The target was a blue (type 1) copper domain-containing protein from Roseisolibacter.

Target sequence, possibly a single domain of the protein: MLLAPLALVAACGGGDKGTQEPPSTTAVLVDTLFTFPSQWSSPQLTLKAGGTVVFMFEGGIAHNAIFRLNPGNPPLAGAPADIPPTVNAVVRRTFATVGTFPVNCTIHPGMVSEVVVVP

Starting minibinder sequence: MEKLSRKEFRKRFKKYAKIARKQGKDPKDESFEILRQIYKQGLIKNDEQIDATLIRLLRLLSQ

Computed backbone of the complex, before any changes:
Amino acid sequence: MLLAPLALVAACGGGDKGTQEPPSTTAVLVDTLFTFPSQWSSPQLTLKAGGTVVFMFEGGIAHNAIFRLNPGNPPLAGAPADIPPTVNAVVRRTFATVGTFPVNCTIHPGMVSEVVVVP
Amino acid sequence: MEKLSRKEFRKRFKKYAKIARKQGKDPKDESFEILRQIYKQGLIKNDEQIDATLIRLLRLLSQ
């Protein structure tokens, strides 16, 4: 109850009490709504630790996501579970650990983004 | 050039939610921030289809 996320509702405007806007607790990554070859909608997201990325697989083509550049490497410390090949669905992943995590679709070469998790 | 404010987008979201409910979905309030980020970040490239696209995405989120 204490955290009735006042900061979420009271976004800072000019002339307010000087409250700083916190890092986002929710971010969205969408596959290729309008582009070819397949791409994520943004090359980089910034997210508060503990926040959630909403992956929207809307483009009608299957994509996976691993959170490392090389599938042969072990998972990065703190990375969420891989997303298996998915189409026409929404998948959520929580990033609890501060760090930088690639978002790599291994089905489509070069379809890479990253999540920058900050405190 | 100018994007809707958070308050203005809330009014638009209420209309989207009403449409989704008429189609048998149960849109959740938590979807507001998701749709707002999609809108604010310019992820919908076709300006003429912004409303239709956001309604479709809300239905996808509301399954």

All structures and outcomes here came from computed predictions, not from measurements.

Trial 1 made the mutation I34Q in the binder's second helix, replacing a branched hydrocarbon with a polar amide. The starting design had no reliable placement on the target, so the partners of Ile34 were unknown. Predicted binding stayed about the same. The variant could not be placed either, and the starting sequence remained the working design.

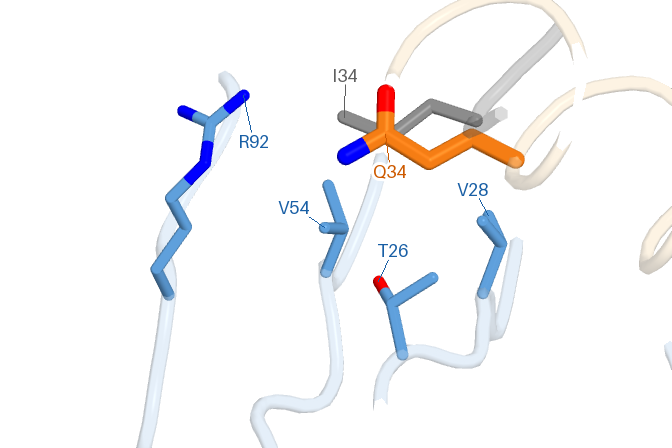
The I34Q site, with the old side chain in gray, the new one in orange, and target residues Thr26, Val28, Val54 and Arg92 in blue. Throughout, dashed lines are the polar contacts of just the one model drawn; the text follows the consensus of the predictions, so the two can differ.

Trial 2 put an imidazole ring in place of an amide with Q37H, one turn along the same helix, where Gln37 had no assignable contacts. The variant was expected to be neither a stronger nor a weaker binder and was not kept. Its position on the target remained uncertain.

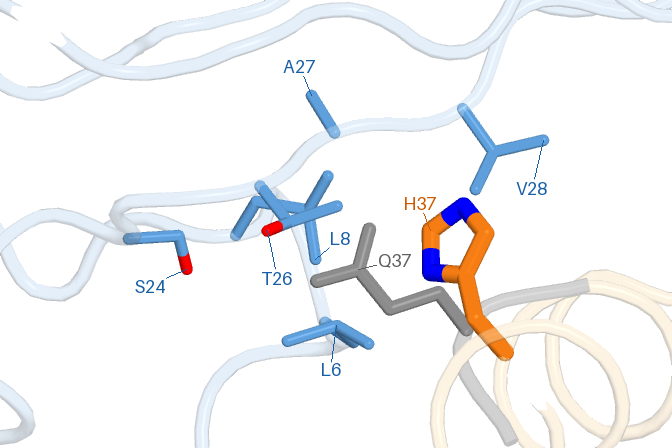
The Q37H site with target residues including Ser24, Thr26, Ala27 and Val28.

In trial 3, T53G removed the side chain of the binder's Thr53, a third-helix residue whose partners were also unknown. A weaker binder was predicted, again with no dependable pose. Glycine's flexibility tends to destabilize helices, which may account for the loss.

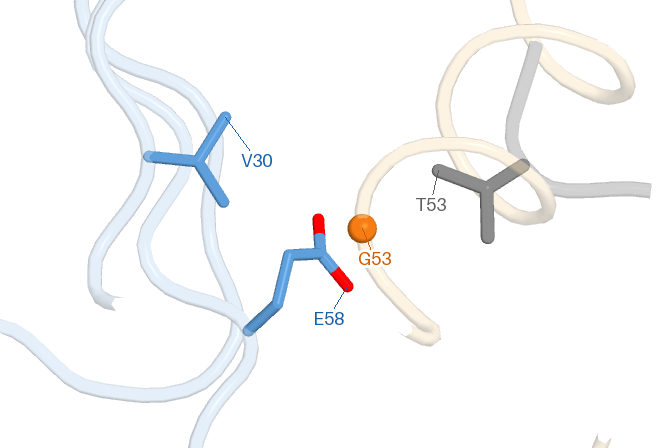
T53G with target Val30 and Glu58, the old binder superimposed on the new pose.

Trial 4 introduced a negative charge into the second helix with I38D, at another position without established contacts. This variant was expected to be a weaker binder. Asp38 could not be located against the target, but aspartate is poor at both forming helices and replacing hydrophobic packing, and either weakness could have mattered.

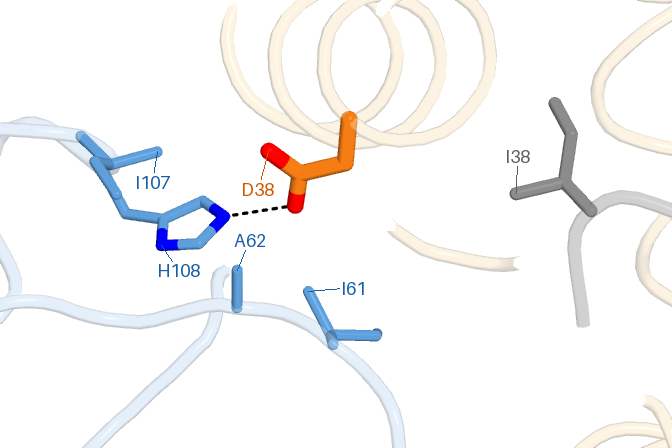
I38D with target Ile61, Ala62, Ile107 and His108, the old binder overlaid on the new pose.

Trial 5, K25Y, exchanged a lysine in a binder loop, its contacts unknown, for an aromatic residue. The result was expected to be a stronger binder and became the working design. The binder could now be placed on the target, yet Tyr25 made no consistent contact with it. Any benefit was probably indirect, perhaps through the shape of the loop leading into the second helix.

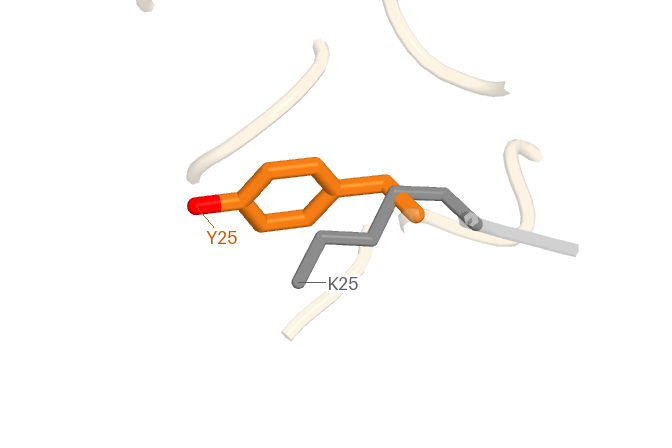
The K25Y site, with no target residue near enough to be drawn.

Trial 6 made R56K in the third helix, where the binder's Arg56 formed a salt bridge with target Glu58. The prediction was for a weaker binder. Lys56 kept the salt bridge and hydrogen bonded to the backbone of Glu58, while the binder shifted on the target. Positive charge alone was apparently insufficient, and arginine's longer reach and flat guanidinium group may have suited the site better.

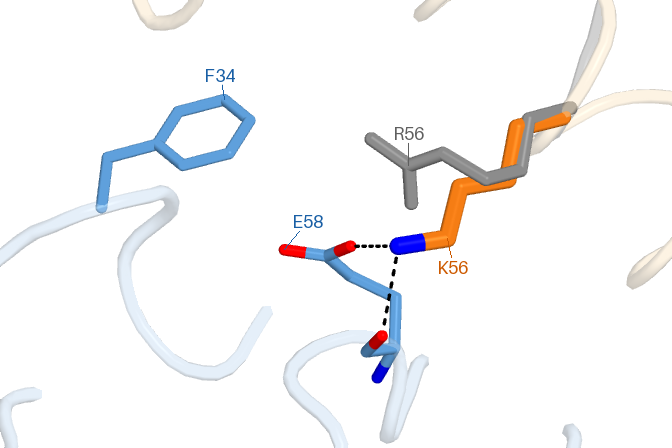
R56K beside target Phe34 and Glu58.

In trial 7, K45I replaced a binder loop lysine that only grazed target Leu33. The variant was expected to be a weaker binder, and its placement became uncertain. So faint a contact hardly explained the result, although a hydrophobic, β-branched residue may have suited the loop poorly.

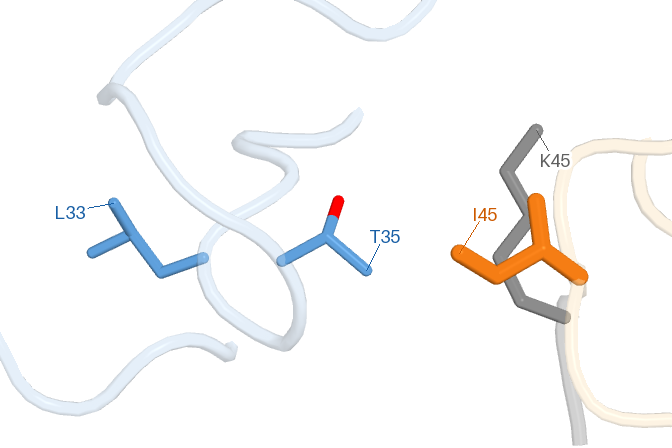
K45I with target Leu33 and Thr35.

Trial 8 tested I38L at the binder's Ile38, which in the working design rested against target Val28 and Val30. Binding was predicted to weaken, and no clear pose remained. Leucine has the same atoms as isoleucine but branches one carbon farther out. Together with the earlier aspartate, this suggested that the position needed a particular shape as well as hydrophobicity.

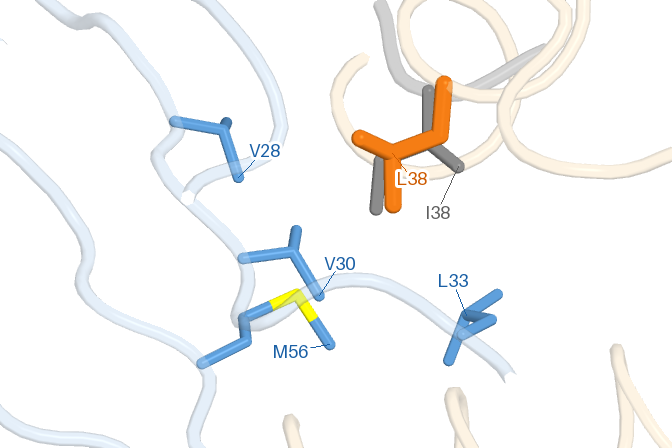
I38L among target Val28, Val30, Leu33 and Met56.

Trial 9 reversed a charge with R56E, at the binder arginine paired with target Glu58. A much weaker binder was expected. Glu56 had no reliable contacts to inspect, but the likely cause was that an attraction to Glu58 had been replaced by repulsion between two carboxylates.

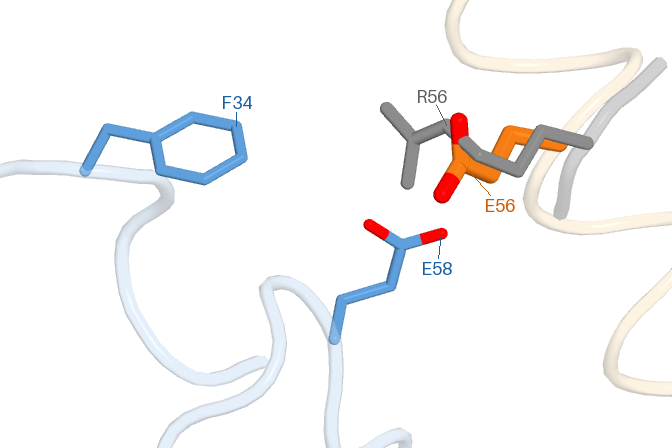
R56E with target Phe34 and Glu58.

Trial 10, R56Y, replaced the same salt-bridging arginine with a neutral ring bearing a hydroxyl. This design was expected to be a weaker binder, and it had no well-defined position. Tyrosine can donate a hydrogen bond, but presumably that could not make up for the missing charge opposite target Glu58.

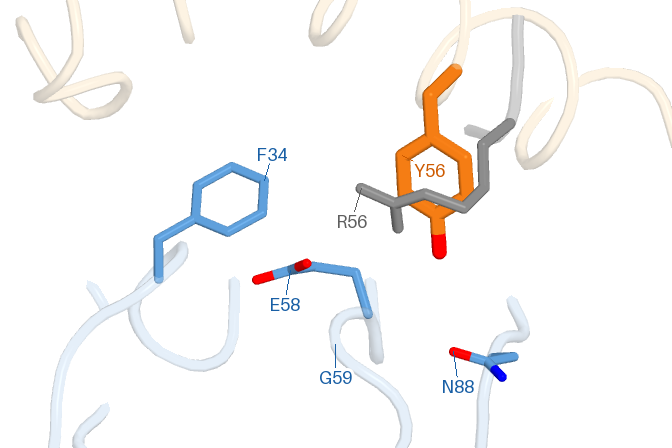
R56Y with target Phe34, Glu58, Gly59 and Asn88.

Trial 11 altered the binder's C-terminal residue with Q63V, where Gln63 lightly brushed target Asn88. The mutation was predicted to give a weaker binder and left the pose unresolved. Valine lacks an amide that could hydrogen bond near Asn88, though the original contact was too slight to make this a firm explanation.

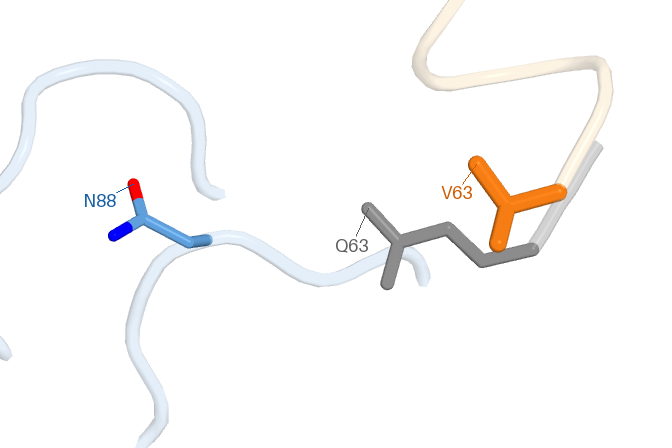
Q63V next to target Asn88.

In trial 12, L57W enlarged the binder's Leu57, a third-helix residue lying against target Met56 and Glu58. The expectation was a weaker binder. No trustworthy placement emerged, possibly because the bulky indole could not fit where leucine had met the target.

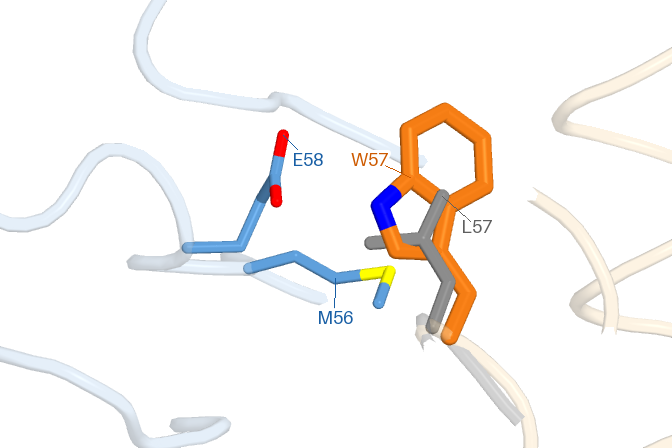
L57W with target Met56 and Glu58.

Trial 13 made R56F, putting a nonpolar ring in place of the binder's partner for target Glu58. The variant was expected to be a far weaker binder and could not be positioned with confidence. Phenylalanine offers a carboxylate neither a positive charge nor a hydroxyl, which may be why the penalty was larger than with tyrosine.

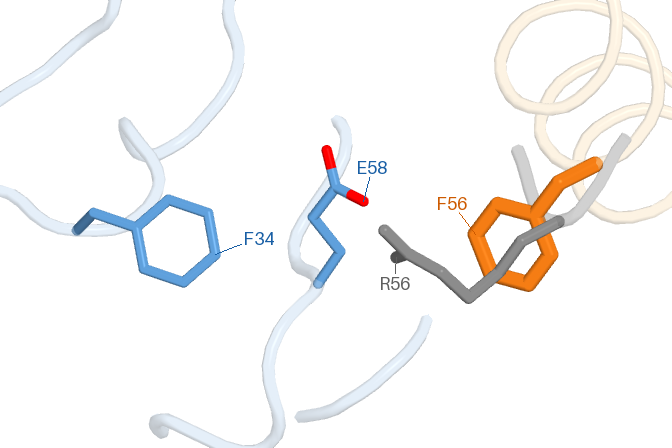
R56F alongside target Phe34 and Glu58.

Trial 14 shortened a third-helix side chain with L61V, where the binder's Leu61 touched target Met56 and Val90. Predicted binding weakened, and the pose was no longer clear. Valine may have been too short to reach the target's strands, and it is also less favorable in a helix than leucine.

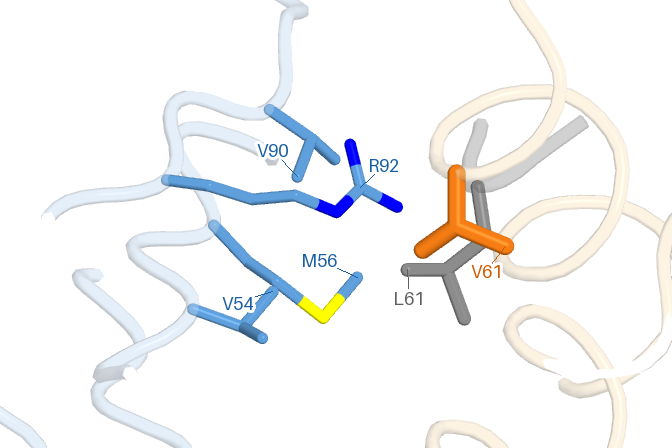
L61V with target Val54, Met56, Val90 and Arg92.

Trial 15, K28T, changed a lysine in the loop before the binder's second helix that had no persistent contact with the target. The variant was expected to be a stronger binder, so K28T joined K25Y in the working design. Thr28 made no lasting contact either, but the binder moved. Its Ile34 came against target Thr26, while its Gln37 lost packing with target Val28 and its Leu61 left target Val90. These exchanges did not clearly explain the gain, which may have come from altered loop geometry or reduced positive charge.

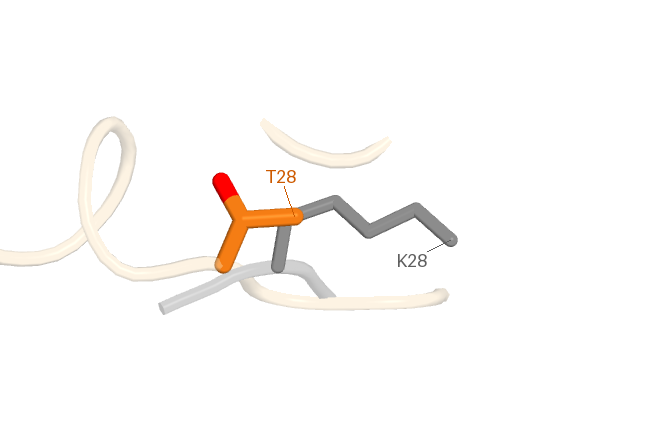
The K28T site, with no target residue close enough to show.

Trial 16 placed a carboxylate in the third helix with L61E, where the binder's Leu61 now touched only target Met56. A much stronger binder was predicted, and the mutation was carried into the working design. Glu61 lay against target Val90 and formed a salt bridge with target Arg92. Its methylene groups probably supplied packing while its charged tip reached the arginine, a combination that neither leucine nor valine could offer.

The pose also shifted, rearranging the contacts of the second helix. The binder's Glu33 replaced its Ile34 against target Thr26. Binder Gln37 gave up hydrogen bonds to the backbone of target Thr26 and Val28 and packed against Val28 instead, while binder Gln41 gained a hydrogen bond to that valine's backbone. The new salt bridge may therefore have been only part of the benefit.

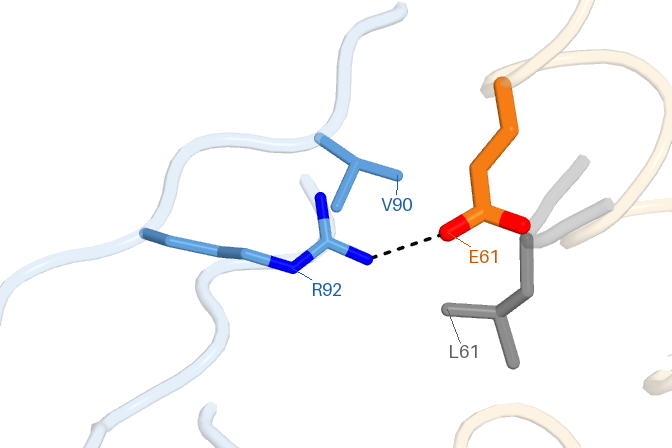
L61E with target Val90 and Arg92, the old binder superimposed on the new pose.

In trial 17, R36F replaced a second-helix arginine that did not steadily touch the target. Expected binding was essentially unchanged, and the working design kept Arg36. Phe36 found no regular partner either, so the position probably tolerated this very different chemistry because it lay outside the interface.

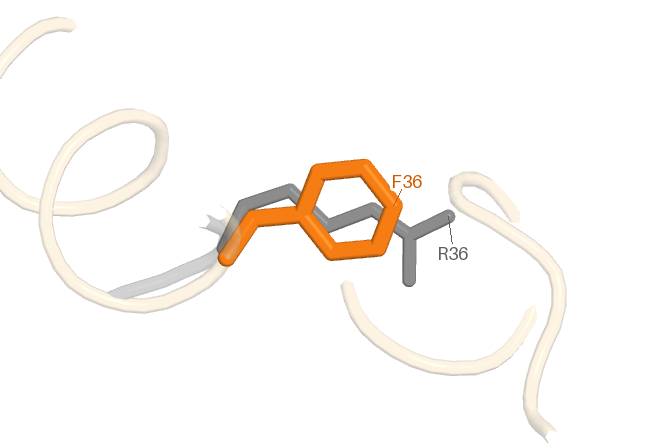
The R36F site, with no target residue within drawing range.

Trial 18 made L57I, swapping the binder leucine that rested on target Met56 for its isomer. This design was expected to be a far weaker binder. Ile57 still touched Met56, but the neighboring binder residue Arg56 lost its packing with target Met56 and its hydrogen bonds to target Asn88 and the backbone of target Glu58. Branching close to the helix backbone may have disturbed that arginine's fit. As with tryptophan earlier, a hydrophobic side chain of another shape appeared to be no substitute for leucine.

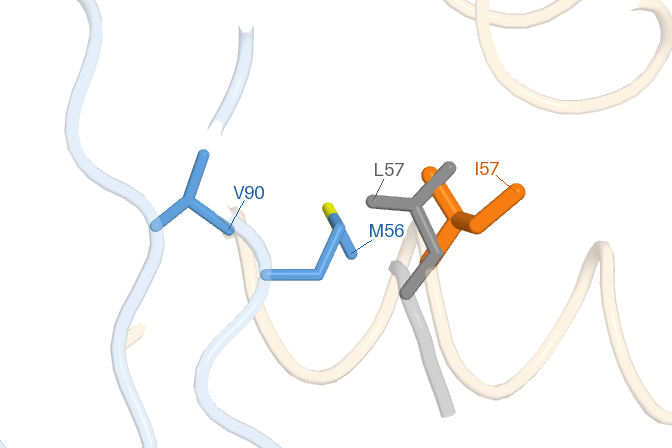
L57I with target Met56 and Val90.

Trial 19 tested L60F in the third helix, where the binder's Leu60 nestled among target Met56, Glu58, Asn88 and Val90. The prediction was for a much weaker binder. Phe60 kept those partners and also reached target Ala89. However, binder Glu33 lost contact with target Thr26, and binder Arg56 lost both its packing with target Met56 and its hydrogen bond to the backbone of target Glu58. The larger ring probably acted as a wedge, gaining local contact at the expense of the fit elsewhere.

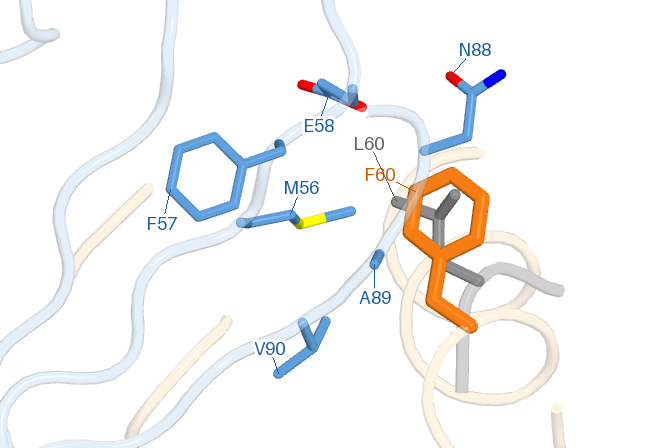
L60F among target Met56, Phe57, Glu58, Asn88, Ala89 and Val90.

The best design overall was the one from trial 16, carrying K25Y, K28T and L61E. It was expected to be a far stronger binder than the starting design, and its interface was predicted with confidence.

Final sequence: MEKLSRKEFRKRFKKYAKIARKQGYDPTDESFEILRQIYKQGLIKNDEQIDATLIRLLRLESQ

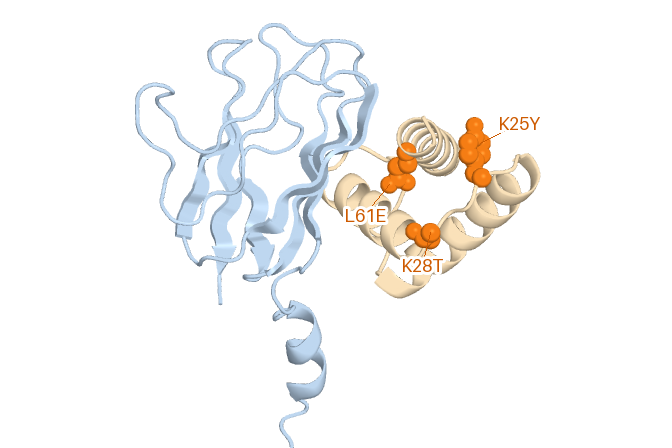
The whole final complex, with the target in pale blue, the binder in pale orange, and the side chains that differ from the start as orange spheres.

Taken together, the predictions favored a binder that laid two helices across the target's strands, with closely fitted aliphatic side chains bordered by complementary charges. On the third helix, they favored arginine at binder position 56, where it formed a salt bridge with target Glu58 and hydrogen bonded to that residue's backbone and to target Asn88. Leucine was preferred at binder positions 57 and 60, both covering target Met56, and glutamate at position 61, reaching across target Val90 to Arg92. Just beyond the helix, the binder's Gln63 hydrogen bonded to the backbone of target Asn88 and was preferred to valine.

On the second helix, the predictions favored isoleucine at binder position 38, against target Val28 and Val30. The binder's Ile34, Gln37 and Gln41 also gathered around target Val28, although the substitutions at 34 and 37 made little difference when tried in the starting design. Modelled salt bridges from binder Glu30 to target Arg92 and from binder Lys40 to target Glu21 added to this face, but no trial tested them. Away from the interface, tyrosine at binder position 25 and threonine at 28 were each favored over lysine.

The predictions disfavored every replacement tried for the binder's Arg56, especially glutamate and phenylalanine, along with bulkier or differently branched residues at Leu57 and an aromatic ring at Leu60. They also went against aspartate or leucine at binder position 38, isoleucine at 45, glycine at 53 and valine at 61. Where the binder met this target closely, even a conservative mutation could weaken predicted binding, so side-chain shape appeared to matter alongside charge and hydrophobicity.